The target is the chi subunit of DNA polymerase III, the enzyme that replicates bacterial chromosomes, from Litorivicinus lipolyticus.

Target sequence: MAAKSRPVTNVRFYICAEPEWLDAAKFSVRLGRMLRRKGHRLLYWTPDVDHQTQLNELMWAYPADGFLPHRIDDNDPECGIDICAGTDWAGHHDVLINLTAQIPEPHARFAHLCEVVPGAATLLDNARDRWRHYNDRGHPLKRFETDNI

The site combines a helical face bearing Phe27, Arg30, Met34, Arg37 and Lys38, strands bearing Arg12, Tyr14 and Phe144, and loops that include Glu18, Asp147 and Ile149. It thus offers hydrophobic surface flanked by both kinds of charge. The binder is a 72-residue helical miniprotein that meets it with helices 1, 3 and 4.

Starting binder sequence: MSKKQERLIRFIERAIEVLRKYVDDSELIDRIEKELLKKAREGGDVDDLLKILAQYYPYDLVDKVFEEVIEQ

Predicted complex (target, then binder):
């Protein structure tokens, strides 16, 4: 392997049983809380501003076990969580949590890419295409069935 | 029983299996399992189950159980 010292983005697909974006978003918050406790810095990418707002509300919904301190559309690399609806990801290099159906470009900037996929048939087909895209580029890939958890 | 309930019951089984790896209180774990199963039968969701676990254990352990279940 010629490029052995340079990290390659590790890609993980989390396939939700339920077809709704909201269930995938709820899973992504649980995943993100775990990743934050492990010391990772997170960027969440949402399809649009309305989804960004919904995700923000989900993160605030658990005040008893602490907020996930986060910011919206901010490129501060010292912030633990940022939520964006756009593609200005400067300052983020650790974890991208993708809640869209789009390939994040340039995804190679991140150490880890978490593809969280609602279980709707068309979104599953799209996820298979994205899997092929990453596989063709030599990214390590893992797939998990979340059982809607 | 619905497919959603079946998935929740499988989550509980896996979560308890993982929890037993880290906690040596099988009597308490048995009681917790019964509580989780009751919540699932009542129509609870994963958030309800994680909240129950968090009443007994620190978030670090609950997150570790969650991680092992979802990445098994």
């Amino acid at each position: 392997m010629a490029a052995k010292s340079r990290p390659v983005t590790n890609v993980r697909f989390y396939i939700c049983a339920e077809p709704e974006w909201l269930d995938a978003a709820k899973f992504s918050v649980r995943l993100g809380r775990m990743l934050r406790r492990k010391g990772h810095r997170l960027l969440y990418w949402t399809p649009d501003v309305d989804h960004q707002t919904q995700l923000n509300e989900l993160m605030w919904a658990y005040p008893a076990d602490g907020f996930l301190p986060h910011r919206i559309d901010d490129n501060d690399p010292e912030c633990g969580i940022d939520i964006c609806a756009g593609t200005d990801w400067a300052g983020h290099h650790d974890v991208l949590i993708n809640l869209t159906a789009q390939i994040p470009e340039p995804h190679a900037r991140f150490a880890h890419l978490c593809e969280v996929v609602p279980g709707a048939a068309t979104l599953l087909d799209n996820a298979r295409d994205r899997w092929r895209h990453y596989n063709d580029r030599g990214h390590p890939l893992k797939r998990f069935e979340t059982d809607n958890i | 029983m619905s497919k959603k309930q079946e998935r929740l019951i499988r989550f509980i089984e896996r979560a308890i299996e993982v929890l037993r790896k880290y906690v040596d209180d099988s009597e308490l774990i048995d009681r917790i399992e019964k509580e989780l199963l009751k919540k699932a039968r009542e129509g609870g969701d994963v958030d309800d189950l994680l909240k129950i676990l968090a009443q007994y254990y620190p978030y670090d352990l609950v997150d570790k159980v969650f991680e092992e279940v979802i990445e098994q």

All structures and effects on binding described here are computed, with no laboratory measurement. Each trial mutates the binder and is compared with the parent, the best design up to that point.

Trial 1 is Y59Q, in helix 4, where the tyrosine lies against the target's Arg37 and Asp65. The predicted effect is strongly positive, and this variant becomes the parent. Gln59 touches only Arg37. Elsewhere, the binder's Lys4 picks up the target's Glu18 and Asp23, while its Phe66 loses the target's Phe27. A slimmer, neutral side chain may let the whole binder settle more comfortably.

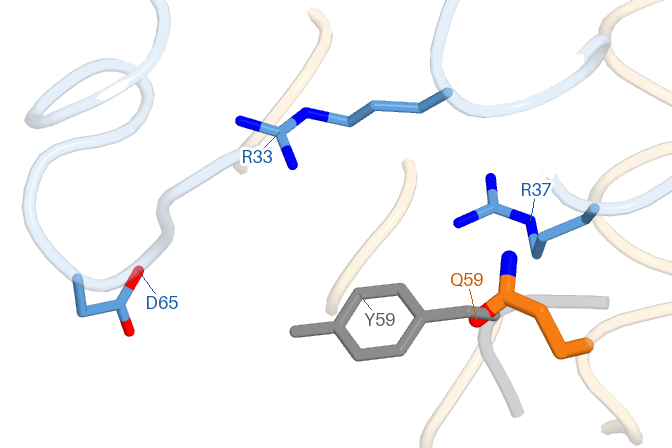
Y59Q beside the target's Arg33, Arg37 and Asp65, with the old side chain gray, the new one orange and target residues blue. These views use one predicted model apiece and draw its polar contacts as dashes; the text goes by what most predictions agree on, which may be fewer bonds.

Trial 2 combines V46L/D47F/E67G. In helix 3, Val46 rests on the target's Arg30 and Ile149, and Asp47 forms a salt bridge with Arg30 and a hydrogen bond with Tyr62. Glu67, in helix 4, touches the target's Met34 and pairs with Lys38. The combination is predicted to be highly deleterious, leaving no reliable binding pose. Losing acidic partners for Arg30 and Lys38 is a plausible cause, though added bulk or a helix-weakening glycine could contribute.

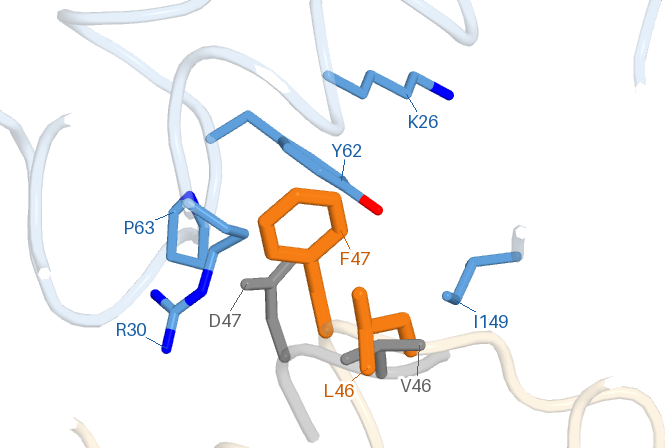
D47F and V46L near the target's Arg30, Tyr62, Pro63 and Ile149.

Trial 3 changes helix 1 with K4E/L8M/R10E. Lys4 touches the target's Glu18 and pairs with Asp23, Leu8 has no stable contact, and Arg10 grazes Asp147. The predicted effect is strongly negative. Met8 reaches the target's Ile149, but Glu4 disengages, Glu10 only brushes Asn148, and the binder's Arg7 loses the target's Ala17. The charge reversals probably set acid against acid.

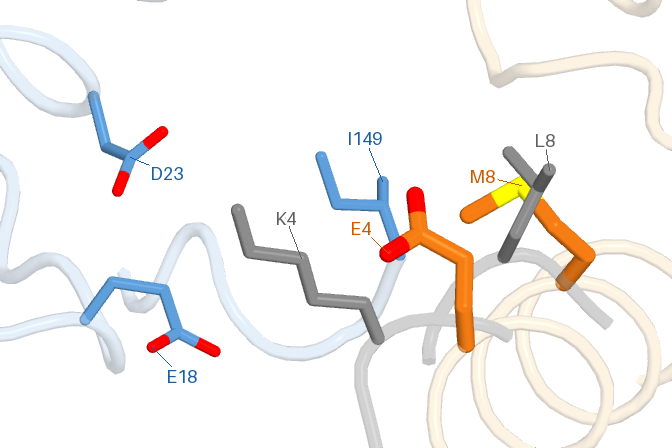
K4E and L8M with the target's Glu18, Asp23 and Ile149.

Trial 4 introduces R14K/R41Y/V46A. Arg14, in helix 1, pairs with the target's Asp147, Arg41 in helix 2 has no lasting contact, and Val46 sits on Arg30 and Ile149. These mutations are predicted to be beneficial, and all three are carried forward. Lys14 preserves the salt bridge, Tyr41 stays off the interface, and Ala46 still touches Arg30. In helix 4, Phe66 gains the target's Met34 and Ile70 gains its Tyr14. The smaller alanine might allow a closer approach, but no mutation here is tested alone.

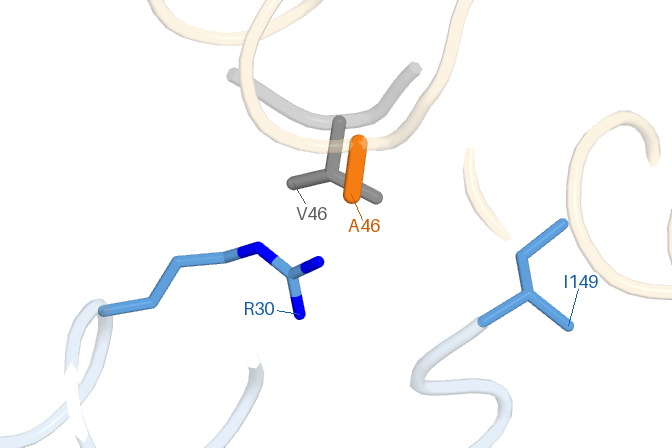
V46A next to the target's Arg30 and Ile149.

Trial 5 makes Q59E, placing a negative charge where glutamine lies against the target's Arg37. The predicted effect is negative and large. Glu59 does form a salt bridge with Arg37, but the binder's Arg10, Asp45 and Asp47 lose contacts with the target's Asp147, Tyr62 and Pro63, respectively. Since the two side chains are nearly the same shape, charge is the likely problem, perhaps through repulsion from the target's Asp65.

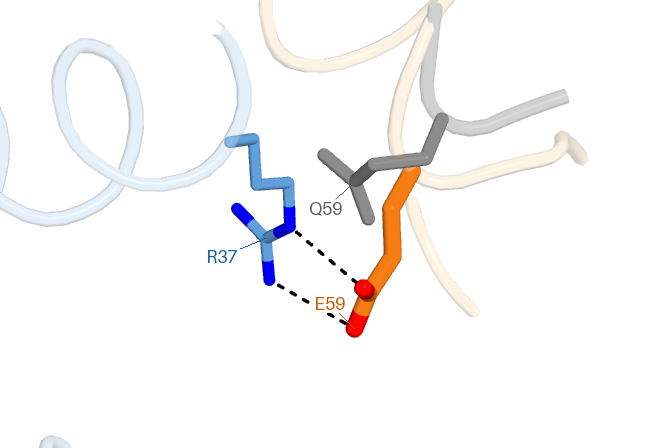
Q59E alongside the target's Arg37.

Trial 6 is I32A/K51H/P58G. Neither Ile32 in helix 2 nor Pro58 in the loop before helix 4 holds the target, while Lys51 in helix 3 forms a salt bridge with its Asp65. The predicted effect is positive, so the variant becomes the parent. None of the new residues makes a steady contact, and the salt bridge is gone. The contacts do not explain this gain, which might come from an adjustment of the binder's own fold.

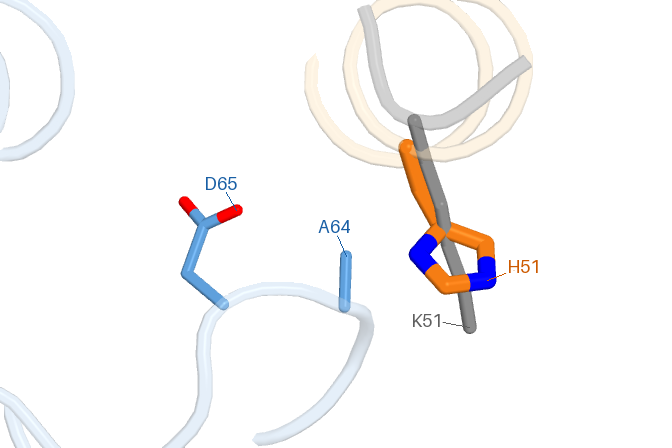
K51H near the target's Ala64 and Asp65.

Trial 7 tests E71W at the end of helix 4. The glutamate pairs with the target's Arg12, hydrogen-bonds to Tyr14 and rests on Phe144. The mutation is predicted to be strongly deleterious. Trp71 lies against Arg12 and Phe144, and the binder's His51 now touches the target's Asp65, but both polar bonds at position 71 disappear. Aromatic surface apparently cannot replace a well-placed carboxylate here.

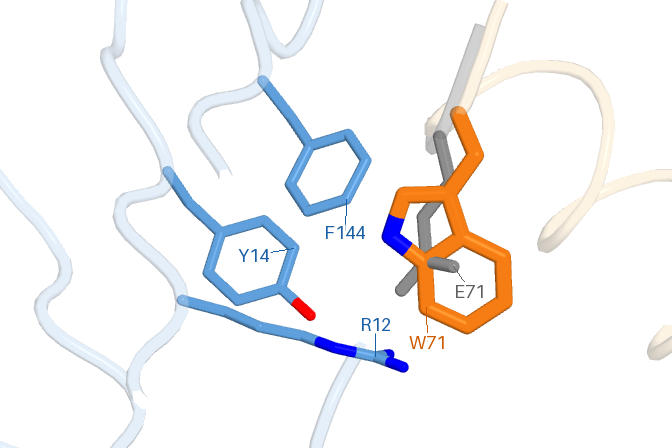
E71W among the target's Arg12, Tyr14 and Phe144.

Trial 8 combines A46V/H51K/D60E, two reversions and a longer acid in helix 4. Ala46 touches the target's Arg30 and Ile149 in this parent, whereas His51 and Asp60 have no regular partners. The predicted effect is negative. Val46 keeps the same contacts, Lys51 merely brushes the target's Ala64 without regaining Asp65, and Glu60 remains free. This fits a preference for alanine at 46 or histidine at 51, though the contacts reveal no clear cause.

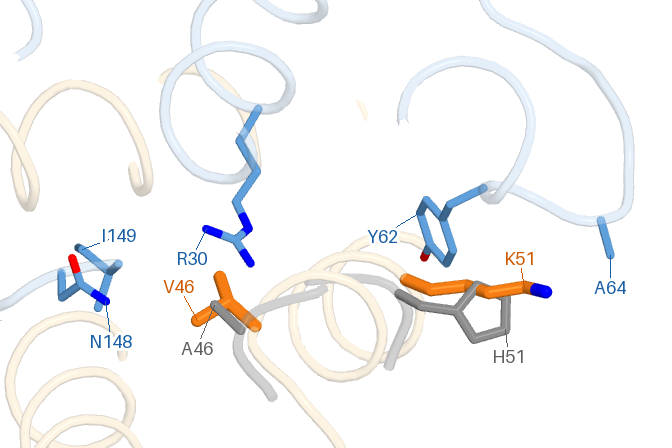
A46V and H51K with the target's Arg30, Tyr62, Ala64 and Ile149.

Trial 9, Q59D, puts a shorter, acidic side chain in place of the glutamine touching the target's Arg37. It is predicted to be deleterious. Like glutamate, aspartate forms a salt bridge with Arg37 and still falls behind glutamine. Together they suggest that negative charge is unwelcome at this position, even with an arginine in reach.

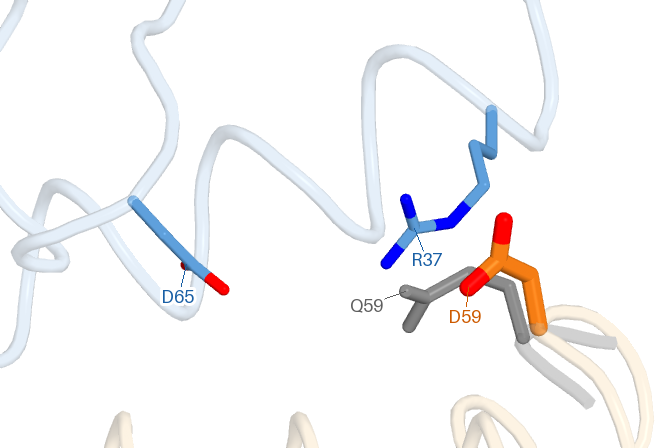
Q59D near the target's Arg37 and Asp65.

Trial 10 makes K3R at the start of helix 1, where the lysine has no steady contact with the target. The mutation is predicted to be neutral, and the parent is retained. Arg3 finds no partner either, so exchanging positive side chains here probably leaves the interface undisturbed.

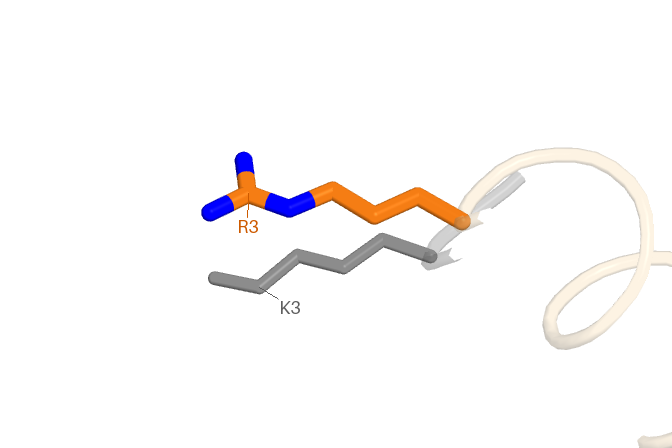
K3R, with no target residue close enough to be drawn.

Trial 11 is K3E/R10S/Q59Y. Lys3 is off the interface, Arg10 now forms a salt bridge with the target's Asp147, and Gln59 touches Arg37. A large negative effect is predicted. Glu3 and Ser10 make no stable contacts, and Tyr59 lies against the target's Asp65 instead of Arg37. Trial 1 suggests that the returning tyrosine is costly, and removing positive charge from helix 1 may add to the loss.

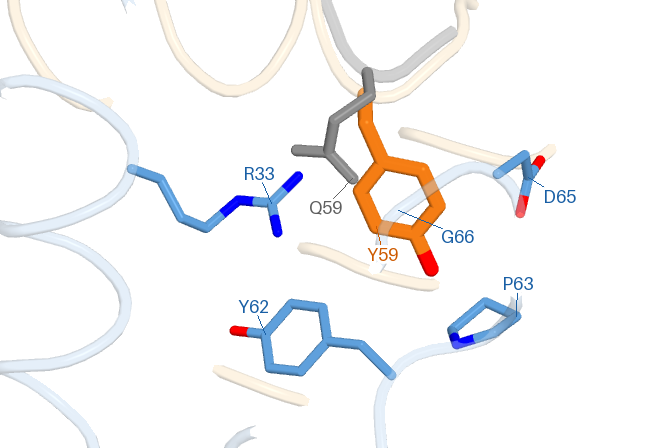
Q59Y near the target's Arg33, Tyr62 and Asp65, with the parent laid onto the variant's pose.

Trial 12 brings together F11L/D47Q/E71K. Phe11 in helix 1 covers the target's Ile149, Asp47 pairs with Arg30 and touches Pro63, and Glu71 engages Arg12, Tyr14 and Phe144. The predicted effect is strongly negative, and the binder cannot be placed with confidence. Lysine would face the like charge of Arg12, glutamine cannot form a salt bridge with Arg30, and leucine offers less surface to Ile149. Any of these could matter.

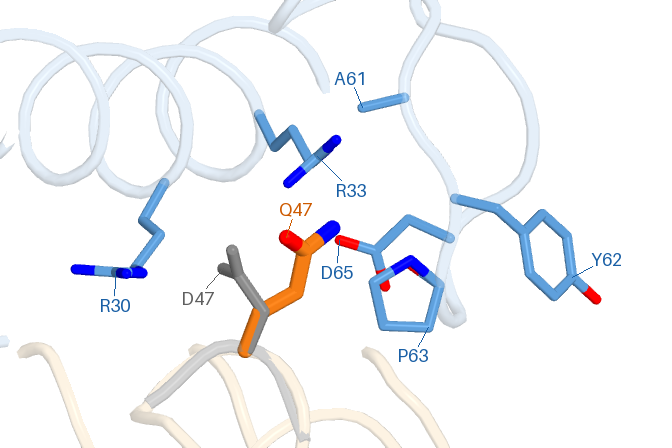
D47Q near the target's Arg30, Tyr62 and Pro63, with the variant laid onto the parent's pose.

Trial 13 applies K4R/E67R/E71F. Lys4 meets the target's Glu18 and Asp23, while Glu67 and Glu71 pair with its Lys38 and Arg12. The set is predicted to be severely deleterious, with no trustworthy pose. K4R conserves charge, so the helix 4 mutations are the likelier culprits: both remove an acid, and one brings a positive charge toward Lys38.

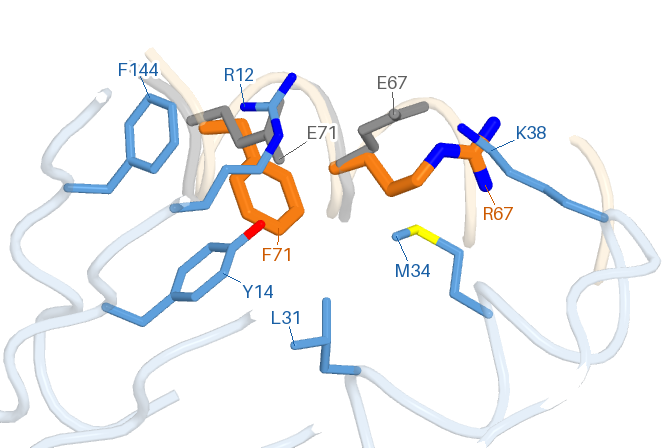
E71F and E67R near the target's Arg12, Tyr14, Met34 and Lys38, with the variant laid onto the parent's pose.

Trial 14 is L8Q/K14Y/D63Q. Leu8 just reaches the target's Asn148, Lys14 pairs with Asp147, and Asp63 in helix 4 touches Met34 and forms a salt bridge with Arg37. The predicted effect is sharply negative, and the binder's placement is uncertain. Neutral residues replace charged partners on both helices, which probably weakens the electrostatic match, although their shares cannot be separated.

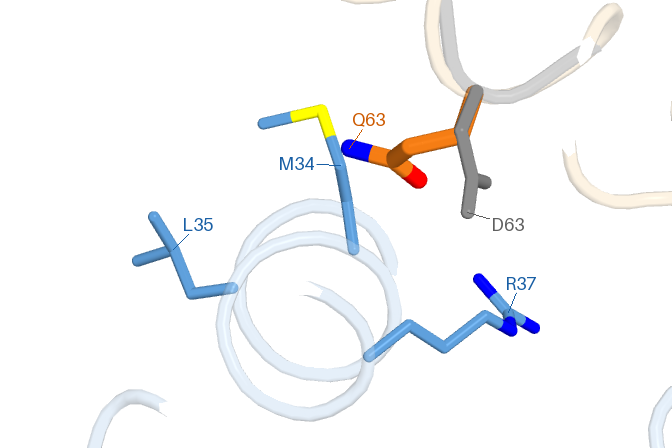
D63Q by the target's Met34, Leu35 and Arg37, with the variant laid onto the parent's pose.

Trial 15 tests D48Y/Q59A/F66W. Asp48 in helix 3 has no steady partner, Gln59 touches the target's Arg37, and Phe66 sits among Arg30, Met34 and Ile149. The mutations are predicted to be strongly deleterious. Tyr48 stays unengaged and Ala59 only skims the target's Arg33. Trp66 additionally reaches Phe27 and Leu31, but the binder's Ala46 and Asp47 no longer rest against the target's Arg30, nor its Asp63 against Met34. The larger ring may wedge the surfaces apart, though losing glutamine could also be responsible.

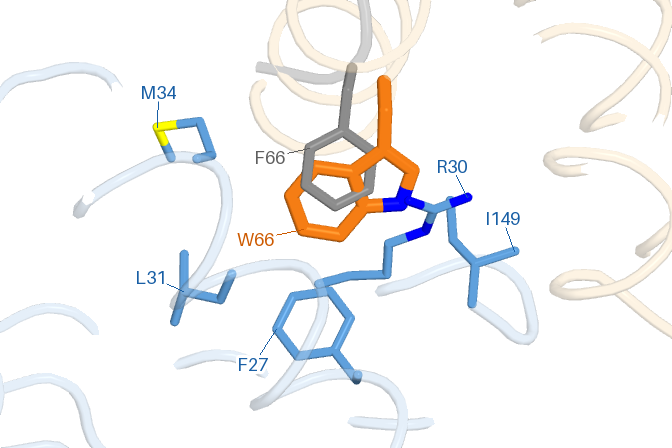
F66W among the target's Phe27, Arg30, Leu31, Met34 and Ile149.

Trial 16 combines K4E/D63M/E71W, at residues that form salt bridges with the target's Asp23, Arg37 and Arg12, respectively. The predicted effect is heavily negative, and no dependable pose emerges. E71W was already damaging alone, and disrupting the other charge pairs likely compounds it.

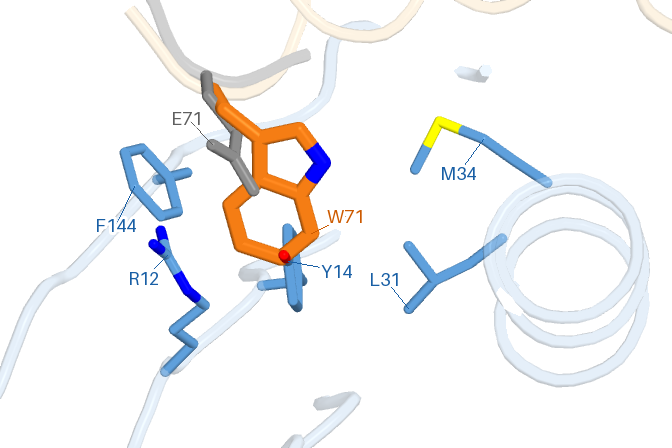
E71W near the target's Arg12, Tyr14 and Phe144, with the variant laid onto the parent's pose.

Trial 17 makes D63S, replacing the aspartate that touches the target's Met34 and pairs with Arg37. This single mutation is predicted to be highly deleterious. Ser63 is only in marginal contact with either residue, and the binder shifts position. The aspartate therefore seems to anchor helix 4, consistent with the losses in variants carrying glutamine or methionine here.

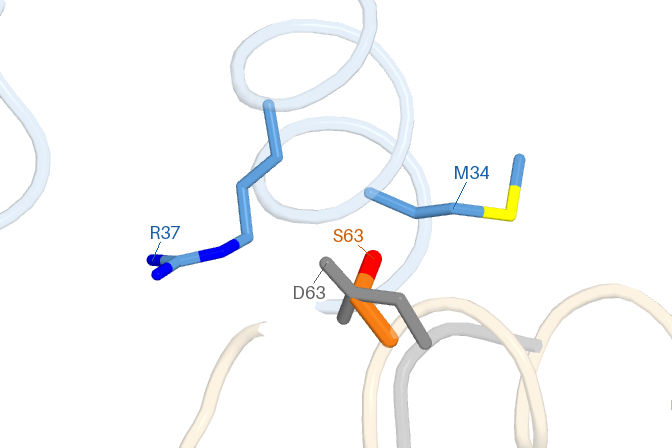
D63S beside the target's Met34 and Arg37.

The best design overall is the parent from trial 6, carrying R14K/I32A/R41Y/V46A/K51H/P58G/Y59Q. It is predicted to bind far better than the starting design, with a confidently modelled interface.

Final binder sequence: MSKKQERLIRFIEKAIEVLRKYVDDSELIDRAEKELLKKAYEGGDADDLLHILAQYYGQDLVDKVFEEVIEQ

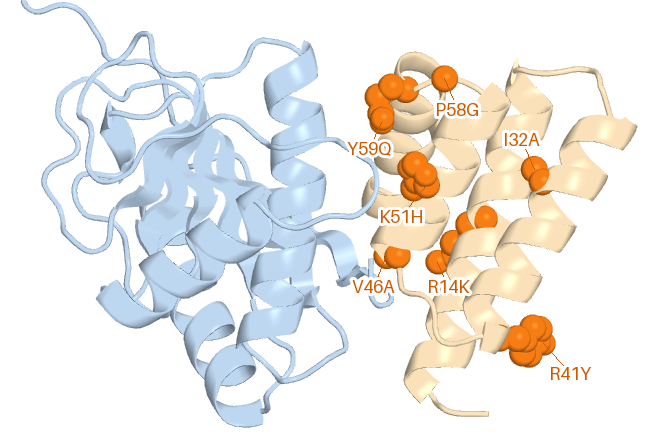
The final complex, with the target pale blue, the binder pale orange and side chains that differ from the start shown as orange spheres.

For this target, the predictions favor a hydrophobic center held between matched charges. The binder's Phe11, Ala46, Leu50, Phe66 and Ile70 cover the patch formed by the target's Phe27, Arg30, Met34 and Ile149. Variants with bulkier residues at 46 or 66 fare worse, though always with other mutations present.

Around that center, the predictions favor acids at binder positions 47, 63, 67 and 71, facing the target's Arg30, Arg37, Lys38 and Arg12. Single mutations support Asp63 and Glu71 most directly. On helix 1, basic residues at 4, 7, 10 and 14 suit the target's Asp23, Glu18 and Asp147. Position 59 does best with neutral glutamine, ahead of tyrosine or either acid. Avoid removing or reversing these paired charges or trading them for hydrophobic bulk, and judge any new salt bridge by what happens to the rest of the interface.